# Fitting an antibody to a transcription-repair-coupling factor domain

A surface that mixes charged side chains, hydrophobic patches and exposed backbone poses a chemical problem: a binder must cover the greasy parts while compensating polar groups for the water they lose. Here that surface belongs to the transcription-repair-coupling factor C-terminal domain-containing protein from Planctomycetota, and the binder is an antibody Fv.

Target sequence: MLEDELNDLFGRICPEVQKLLELAEIRILASAAGMRAITLNGNDIVFSLEKDNSKKVIDIFAKAPGKLRIPDPLTAYIRLESKYLEPDTICAVLRKMLRKKG

Starting design: VH: EVQLVESGGGLVQPGGSLRLSCAASGFTFSYLAMNWVRQAPGKGLEWVSYIKYGGNLKYYADSVKGRFTISRDNAKNSLYLQMNSLRAEDTAVYYCARDGTYDGGYITLYGLSYWGQGTLVTVSS VL: DIVMTQSPLSLPVTPGEPASISCRSSQSLQDSDGIHWLDWYLQKPGQSPQLLIYLASKRASGVPDRFSGSGSGTDFTLKISRVEAEDVGVYYCMQDQESTTFGQGTRLEIK

Co-folded model of the target and the binder:
């Protein structure tokens, strides 16, 4: 894991750098899944897709803790339960879903 | 041809239980979320419950929380509603409705796009 | 829960004339991207409900173009440009912004 290599080389990574690495990982995983952008809108995580990847999105988010809506082929919404709305929890959910599915 | 066929309705006493079934055909059931919506005689529509396509996320109207359980079996293309501790106000026609559509590789997950014929539940002494 | 209020509750119409049904929500149904989580359903006599309009303005498959939806925020309208006999039934708006709720229905009848 890149984080482990950095820790071995330079000592303990400060919390700010660790957060940046987590966000960078999410961006890389999302891009691999065909997502151009991820934004927050109220209780929704909104995914902008480069192409119609609706079947892949369904597979990726089948077990996400939120209602998935795909109103058109280029846009997906996950309506999270309120207990998952904290920023670190949202990031953990995204990493888990995007890593696990692929 | 898309079909949703509800069954399991009937007459039951207050405090009793019933299990409703909805048999789906003509579409890929495992890609679409499902809902139960009810309509009391002479009244409007009331949403009851939602289940995600994978079956692991469920939502309920406050009026039925703790008493009703939604479930699905994607291998059997079936949706269920277990209703316990029934009350007179639960008397209604119960519809299953699919959330979204699937048309030859194009999937949307929004809108109650198809509804079954409904099954009547009567809760009466 | 978001309360959905329809008006009128009863709407007698002469065939060939336009009809308009209003739906108001207690909270905004608009997302930041301009999406409105508002649908319209028709229940014809003796039938199950059917989807007419989704996302405020998009017609469902097979719905004639005499039906149109408009509105934003808290105020939404379903219009029928020329009412036909087969349009008789009860019209419901439904919101999906926060917990699914229906309006109380508008009964459209031919005079």
């Amino acid at each position: 894991m890149l984080e482990d290599e950095l820790n071995d080389l330079f000592g303990r990574i400060c919390p700010e750098v660790q957060k940046l690495l987590e966000l960078a990982e999410i961006r890389i995983l999302a891009s691999a899944a065909g997502m151009r952008a991820i934004t927050l809108n109220g209780n929704d995580i909104v995914f902008s897709l480069e192409k119609d990847n609706s079947k892949k999105v369904i597979d990726i988010f089948a077990k996400a803790p939120g209602k998935l809506r795909i109103p058109d082929p280029l846009t997906a919404y996950i309506r999270l339960e309120s207990k998952y709305l904290e920023p670190d929890t949202i990031c953990a959910v995204l990493r888990k879903m995007l890593r696990k599915k692929g | 041809e898309v079909q949703l066929v509800e069954s399991g309705g009937g007459l039951v006493q207050p405090g009793g239980s019933l299990r409703l079934s909805c048999a789906a055909s003509g579409f890929t059931f495992s890609y679409l979320a499902m809902n139960w919506v009810r309509q009391a005689p002479g009244k409007g529509l009331e949403w009851v419950s939602y289940i995600k396509y994978g079956g692991n996320l469920k939502y309920y109207a406050d009026s039925v929380k703790g008493r009703f359980t939604i479930s699905r079996d994607n291998a059997k293309n079936s949706l269920y509603l277990q209703m316990n501790s029934l009350r007179a106000e639960d008397t209604a026609v119960y519809y299953c409705a699919r959330d979204g559509t699937y048309d030859g590789g194009y999937i949307t997950l929004y809108g109650l796009s198809y509804w079954g014929q409904g099954t009547l539940v009567t809760v009466s002494s | 829960d978001i309360v959905m209020t329809q008006s009128p509750l009863s709407l007698p119409v002469t065939p060939g004339e336009p009809a308009s049904i209003s739906c108001r929500s207690s909270q905004s149904l608009q997302d930041s991207d301009g999406i409105h989580w508002l649908d319209w359903y028709l229940q014809k006599p003796g039938q199950s409900p059917q989807l007419l309009i989704y996302l405020a303005s998009k017609r469902a498959s097979g719905v004639p173009d005499r039906f149109s939806g408009s509105g934003s925020g808290t105020d939404f309208t379903l219009k029928i440009s020329r009412v036909e006999a087969e349009d008789v039934g009860v019209y419901y708006c439904m919101q999906d912004q926060e917990s699914t709720t229906f309006g109380q229905g508008t009964r459209l009848e031919i005079k």

All structures and binding outcomes here are computed predictions, not measurements. Numbering runs sequentially along each chain. Each mutant is built from, and compared with, the best design so far, called the working design.

## Heavy-chain p.Tyr59Asp

Heavy-chain Tyr59, in CDR-H2, grazes target Gly66, Lys67, Arg79 and Glu81. The predicted verdict on aspartate is a greatly impaired binder, and the swap is dropped. No reliable pose emerges, but repulsion from target Glu81 is a plausible cause.

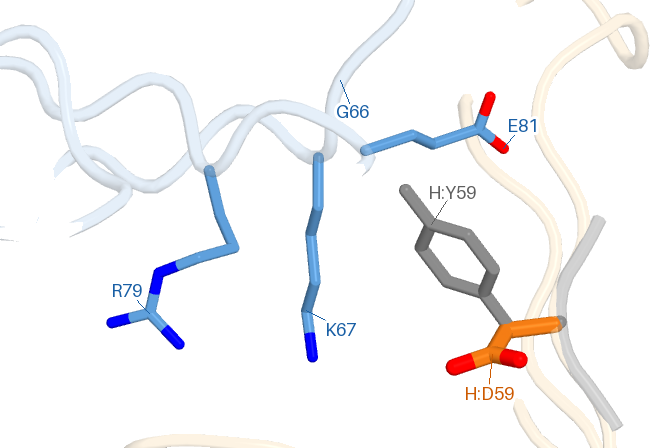
Heavy-chain p.Tyr59Asp overlaid on the earlier pose, with the old side chain gray, the new one orange, and target Gly66, Lys67, Arg79 and Glu81 blue. Only one of the repeated predictions is pictured each time, with dashes for its possible hydrogen bonds; a bond that most other predictions lack is treated as absent in the text.

## Heavy-chain p.Tyr50His

Heavy-chain Tyr50, also in CDR-H2, rests against target Lys67. With histidine in place, predicted binding falls, so tyrosine stays. The mutant cannot be placed confidently; its smaller, more polar ring may cover the lysine less well.

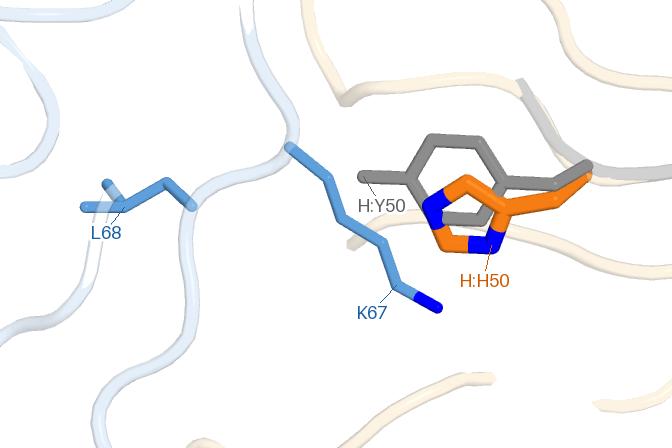
Heavy-chain p.Tyr50His overlaid on the earlier pose, beside target Lys67 and Leu68.

## Heavy-chain p.Leu109Phe

In CDR-H3, heavy-chain Leu109 contacts target Ile58, Leu68, Arg69 and Ile70, and shares a backbone hydrogen bond with Ile70. The phenylalanine mutant is expected to bind about as well as the working design and is not adopted. It loses Ile58 but keeps the rest, while light-chain Asp33 gains a hydrogen bond to target Asn41. Either hydrophobic side chain seems to support the backbone pairing.

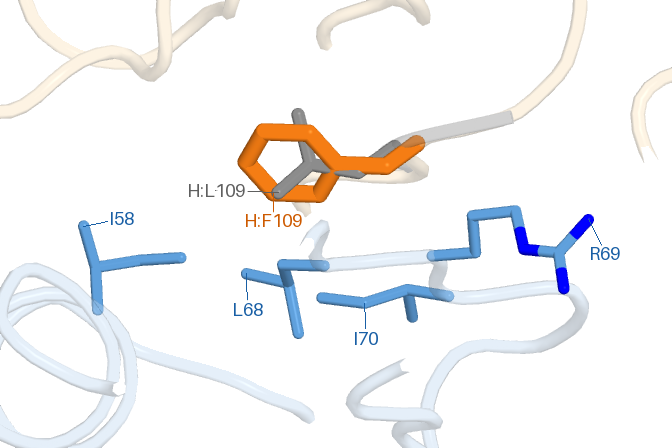
Heavy-chain p.Leu109Phe with target Ile58, Leu68, Arg69 and Ile70.

## Heavy-chain p.Tyr106Trp

Heavy-chain Tyr106, in CDR-H3, lies against target Pro73. With tryptophan, modelled binding deteriorates, and the swap is discarded. There is no dependable pose, though the larger ring may be hard to accommodate.

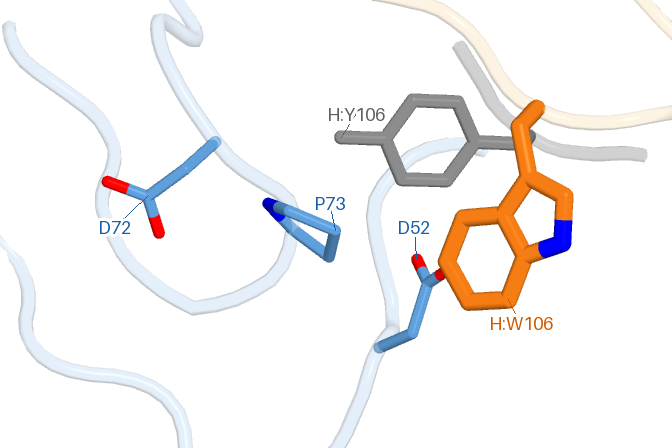
Heavy-chain p.Tyr106Trp overlaid on the earlier pose, near target Asp52, Asp72 and Pro73.

## Heavy-chain p.Leu57Pro

Heavy-chain Leu57, in CDR-H2, covers target Gly66. For the proline mutant, computed affinity holds roughly steady, and leucine is retained. Proline still covers Gly66, which may be all this position needs, and light-chain Thr100 gains a hydrogen bond to target Lys67.

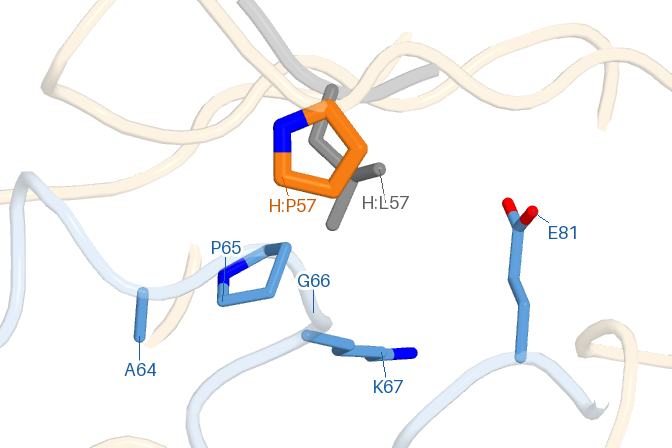
Heavy-chain p.Leu57Pro with target Pro65, Gly66 and Lys67.

## Light-chain p.Asp96Lys

Light-chain Asp96, in CDR-L3, forms salt bridges with target Lys67 and Arg69, and its backbone hydrogen-bonds to Arg69. Calculations indicate that lysine strongly disfavors complex formation, so aspartate stays. No credible pose results, probably because a positive charge now faces a positive patch.

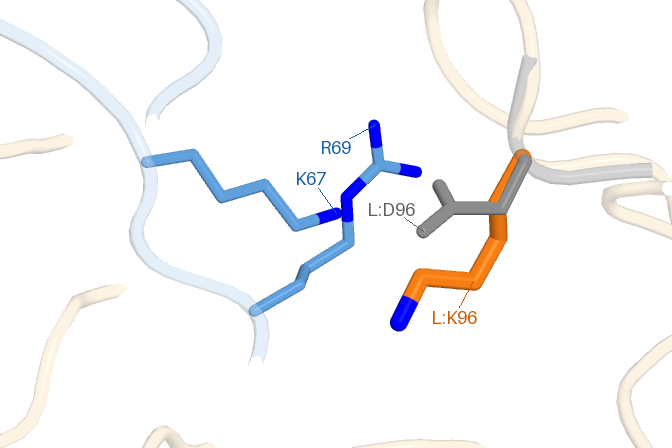
Light-chain p.Asp96Lys overlaid on the earlier pose, beside target Lys67 and Arg69.

## Light-chain p.Ser32Ile

Light-chain Ser32, in CDR-L1, hydrogen-bonds to target Asn41. The predicted verdict on isoleucine is an equivalent binder, and serine remains. Packing against Asn41 replaces the hydrogen bond, apparently an even trade.

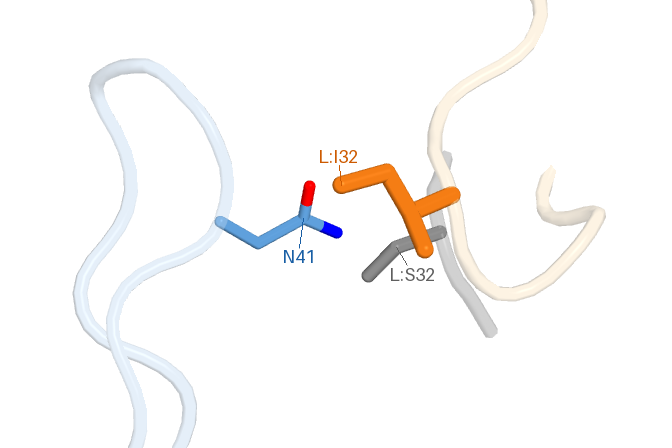
Light-chain p.Ser32Ile with target Asn41.

## Heavy-chain p.Tyr53Met

Heavy-chain Tyr53, in CDR-H2, hydrogen-bonds to the backbone of target Ile58 and Ala62 and touches both, along with Leu68. With methionine in place, predicted binding rises, and this mutant becomes the working design. Methionine keeps only the Ala62 contact, so the contacts do not explain the gain. A flexible side chain may simply fit more easily.

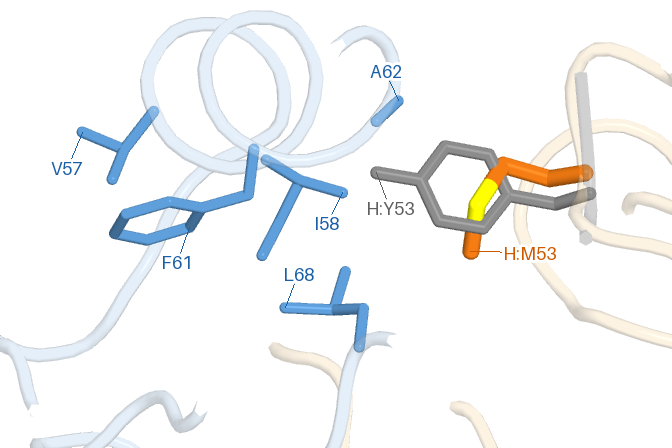
Heavy-chain p.Tyr53Met with target Ile58, Phe61, Ala62 and Leu68.

## Heavy-chain p.Met53Asn/p.Leu109Phe and light-chain p.Trp37Tyr/p.Gln97Leu

Heavy-chain Met53 touches target Ala62, and heavy-chain Leu109 lies along the target strand from Leu68 to Ile70. Light-chain Trp37 contacts target Arg69, Pro71 and Tyr77, while the light-chain Gln97 backbone hydrogen-bonds to target Arg79.

The combined mutant is expected to bind far less tightly than the working design and is rejected. It has no trustworthy pose. Heavy-chain p.Leu109Phe alone is neutral in the earlier background, which casts suspicion on the other swaps without singling one out.

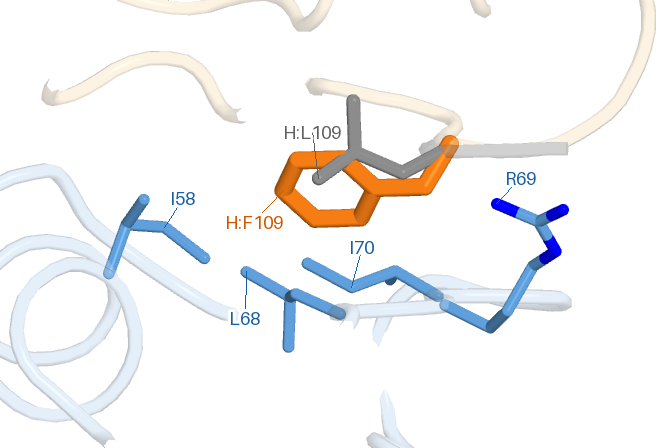
Heavy-chain p.Leu109Phe from the combined mutant, overlaid on the earlier pose near target Ile58, Leu68, Arg69 and Ile70.

## Heavy-chain p.Asn56Gly

Heavy-chain Asn56, in CDR-H2, only brushes target Ala62 and Lys63. With glycine, modelled binding persists essentially unchanged, and asparagine is kept. Glycine makes no lasting contact, but there seems little to lose.

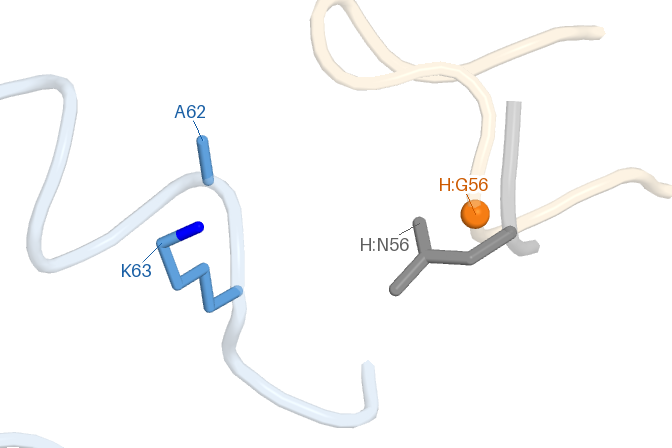
Heavy-chain p.Asn56Gly with target Ala62 and Lys63.

## Light-chain p.Trp37Asp

Light-chain Trp37, in CDR-L1, spreads across target Arg69, Pro71 and Tyr77. For the aspartate mutant, computed affinity declines sharply, so tryptophan stays. The pose is uncertain. A small carboxylate presumably cannot replace the broad ring, even beside an arginine.

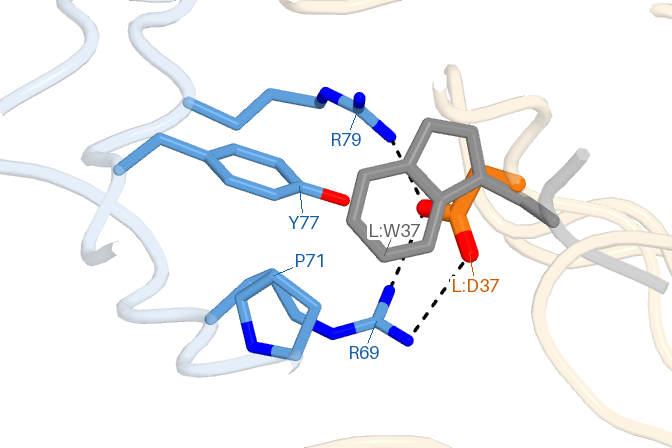
Light-chain p.Trp37Asp with target Arg69, Pro71, Tyr77 and Arg79.

## Heavy-chain p.Tyr106Glu

In the working design, heavy-chain Tyr106 touches target Asn53 and Pro73. Calculations indicate that glutamate favors complex formation, and the swap is carried forward. Glutamate contacts target Pro73 and Asp52, bringing like charges close, so the contacts offer no clear explanation. Given the tryptophan result, reduced bulk may matter here.

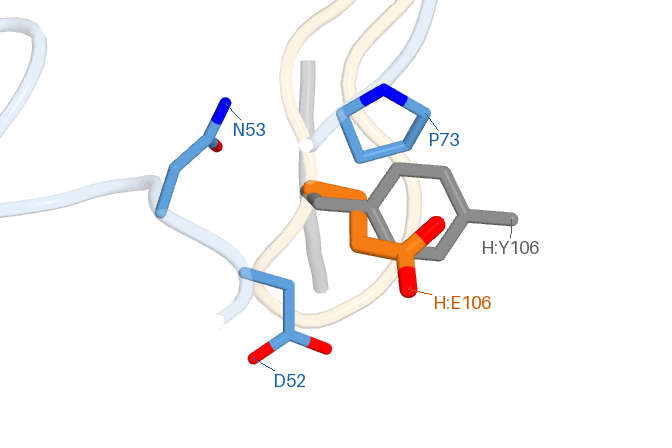
Heavy-chain p.Tyr106Glu with target Asp52, Asn53 and Pro73.

## Heavy-chain p.Lys52Tyr

Heavy-chain Lys52, in CDR-H2, hydrogen-bonds to the backbone of target Phe61, Ala64 and Gly66 and touches Ala62. With tyrosine in place, predicted binding falls steeply, and lysine is retained. The ring meets target Phe61, Ala62, Ala64 and Leu68, but only the Phe61 hydrogen bond survives, and heavy-chain Met53 loses its packing. Lysine's ammonium group probably satisfies clustered carbonyls as a hydroxyl cannot.

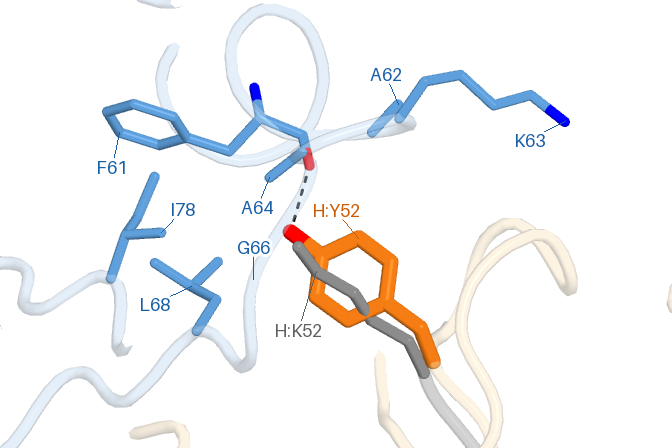
Heavy-chain p.Lys52Tyr with target Phe61, Ala62, Ala64, Gly66 and Leu68.

## Heavy-chain p.Thr108Leu/p.Tyr110Asn and light-chain p.Asp31Asn/p.Asp33Asn

In CDR-H3, heavy-chain Thr108 contacts target Asp72 and Pro73, and heavy-chain Tyr110 grazes target Ile70. In CDR-L1, light-chain Asp31 sits near target Asp44, and light-chain Asp33 hydrogen-bonds to target Asn41 and Tyr77. The predicted verdict is an improved binder, which becomes the working design.

Heavy-chain Leu108 keeps threonine's partners, heavy-chain Asn110 remains peripheral, and the heavy-chain Ile107 backbone gains a hydrogen bond to target Ser54. Light-chain Asn31 brushes target Asp44, while light-chain Asn33 rests on target Asn41 without the former hydrogen bonds. Relief of repulsion near Asp44 may help, but no swap is tested alone.

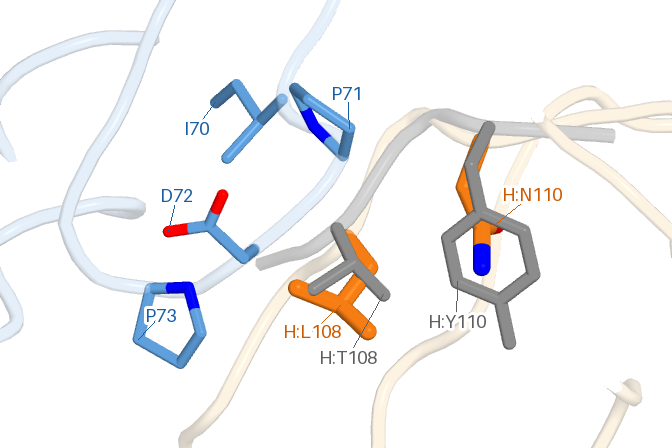
Heavy-chain p.Thr108Leu/p.Tyr110Asn with target Ile70, Pro71, Asp72 and Pro73.

## Heavy-chain p.Gly54Trp and light-chain p.Ser32Asn/p.Asn33Tyr/p.Leu55Phe

Heavy-chain Gly54 shares a backbone hydrogen bond with target Ala62. Light-chain Ser32 and Asn33 engage target Asn41, and light-chain Leu55, in CDR-L2, touches target Pro71. The mutant is expected to bind about as well as the working design and is set aside.

Tryptophan contacts target Asp59, Ala62 and Lys63, and phenylalanine reaches target Arg69, Pro71 and Tyr77. However, glycine's backbone bond disappears and the Asn41 contacts fade, so gains and losses may cancel.

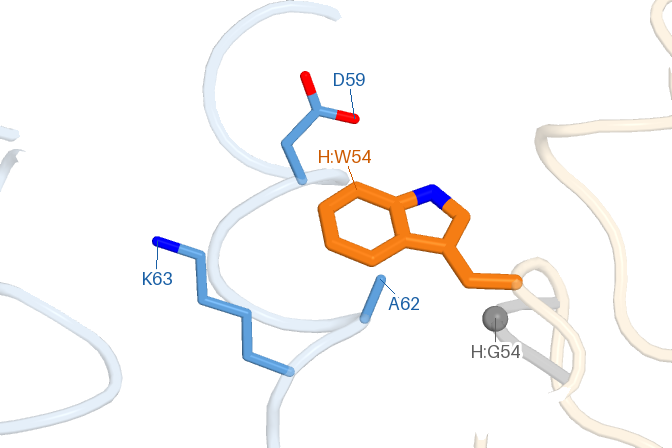
Heavy-chain p.Gly54Trp with target Asp59, Ala62 and Lys63.

## Heavy-chain p.Leu57Ile

Heavy-chain Leu57 still covers target Gly66. For the isoleucine mutant, computed affinity holds about steady, so leucine stays. Packing shifts to target Ala64 and Pro65, and heavy-chain Tyr102 reaches target Lys55. As with proline, a different nonpolar shape seems acceptable.

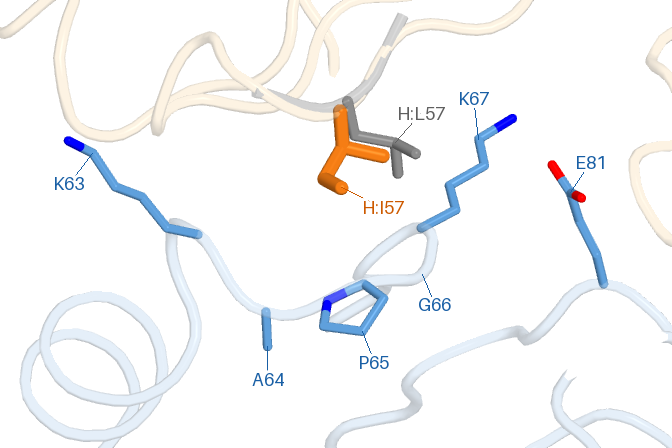
Heavy-chain p.Leu57Ile with target Ala64, Pro65 and Gly66.

## What this target wants from a binder

The best design overall carries heavy-chain p.Tyr53Met/p.Tyr106Glu/p.Thr108Leu/p.Tyr110Asn and light-chain p.Asp31Asn/p.Asp33Asn. It is predicted to bind far better than the starting design, with moderate confidence in the modelled interface.

Final design: VH: EVQLVESGGGLVQPGGSLRLSCAASGFTFSYLAMNWVRQAPGKGLEWVSYIKMGGNLKYYADSVKGRFTISRDNAKNSLYLQMNSLRAEDTAVYYCARDGTYDGGEILLNGLSYWGQGTLVTVSS VL: DIVMTQSPLSLPVTPGEPASISCRSSQSLQNSNGIHWLDWYLQKPGQSPQLLIYLASKRASGVPDRFSGSGSGTDFTLKISRVEAEDVGVYYCMQDQESTTFGQGTRLEIK

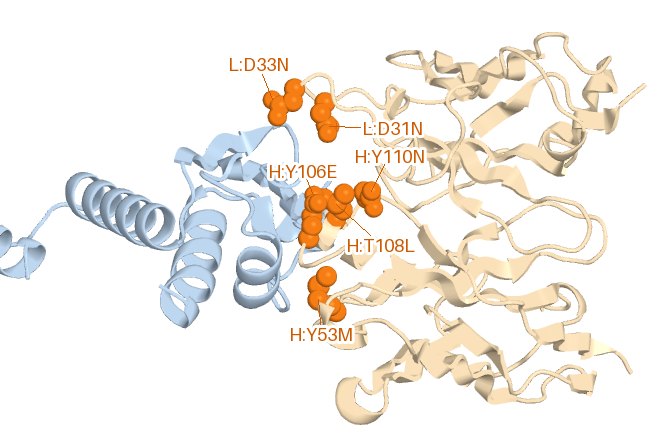
The final complex, with the target pale blue, the binder pale orange and side chains that differ from the start as orange spheres.

The predictions favor a lysine at heavy-chain 52 to bond with exposed target backbone, an acid at light-chain 96 to pair with target Lys67 and Arg69, and a broad aromatic ring at light-chain 37 against target Arg69 and Tyr77. They also favor keeping heavy-chain Tyr50 and Tyr59, with a hydrophobic residue at heavy-chain 109 pairing its backbone with target Ile70.

Methionine at heavy-chain 53 and glutamate at heavy-chain 106 are each preferred to tyrosine, whereas neutral amides at light-chain 31 and 33 have support only as part of a group. Heavy-chain 56 and 57 and light-chain 32 tolerate the swaps tried. The changes to avoid, by these predictions, are a positive charge at light-chain 96, aspartate at light-chain 37 or heavy-chain 59, and heavy-chain histidine at 50, tyrosine at 52 or tryptophan at 106.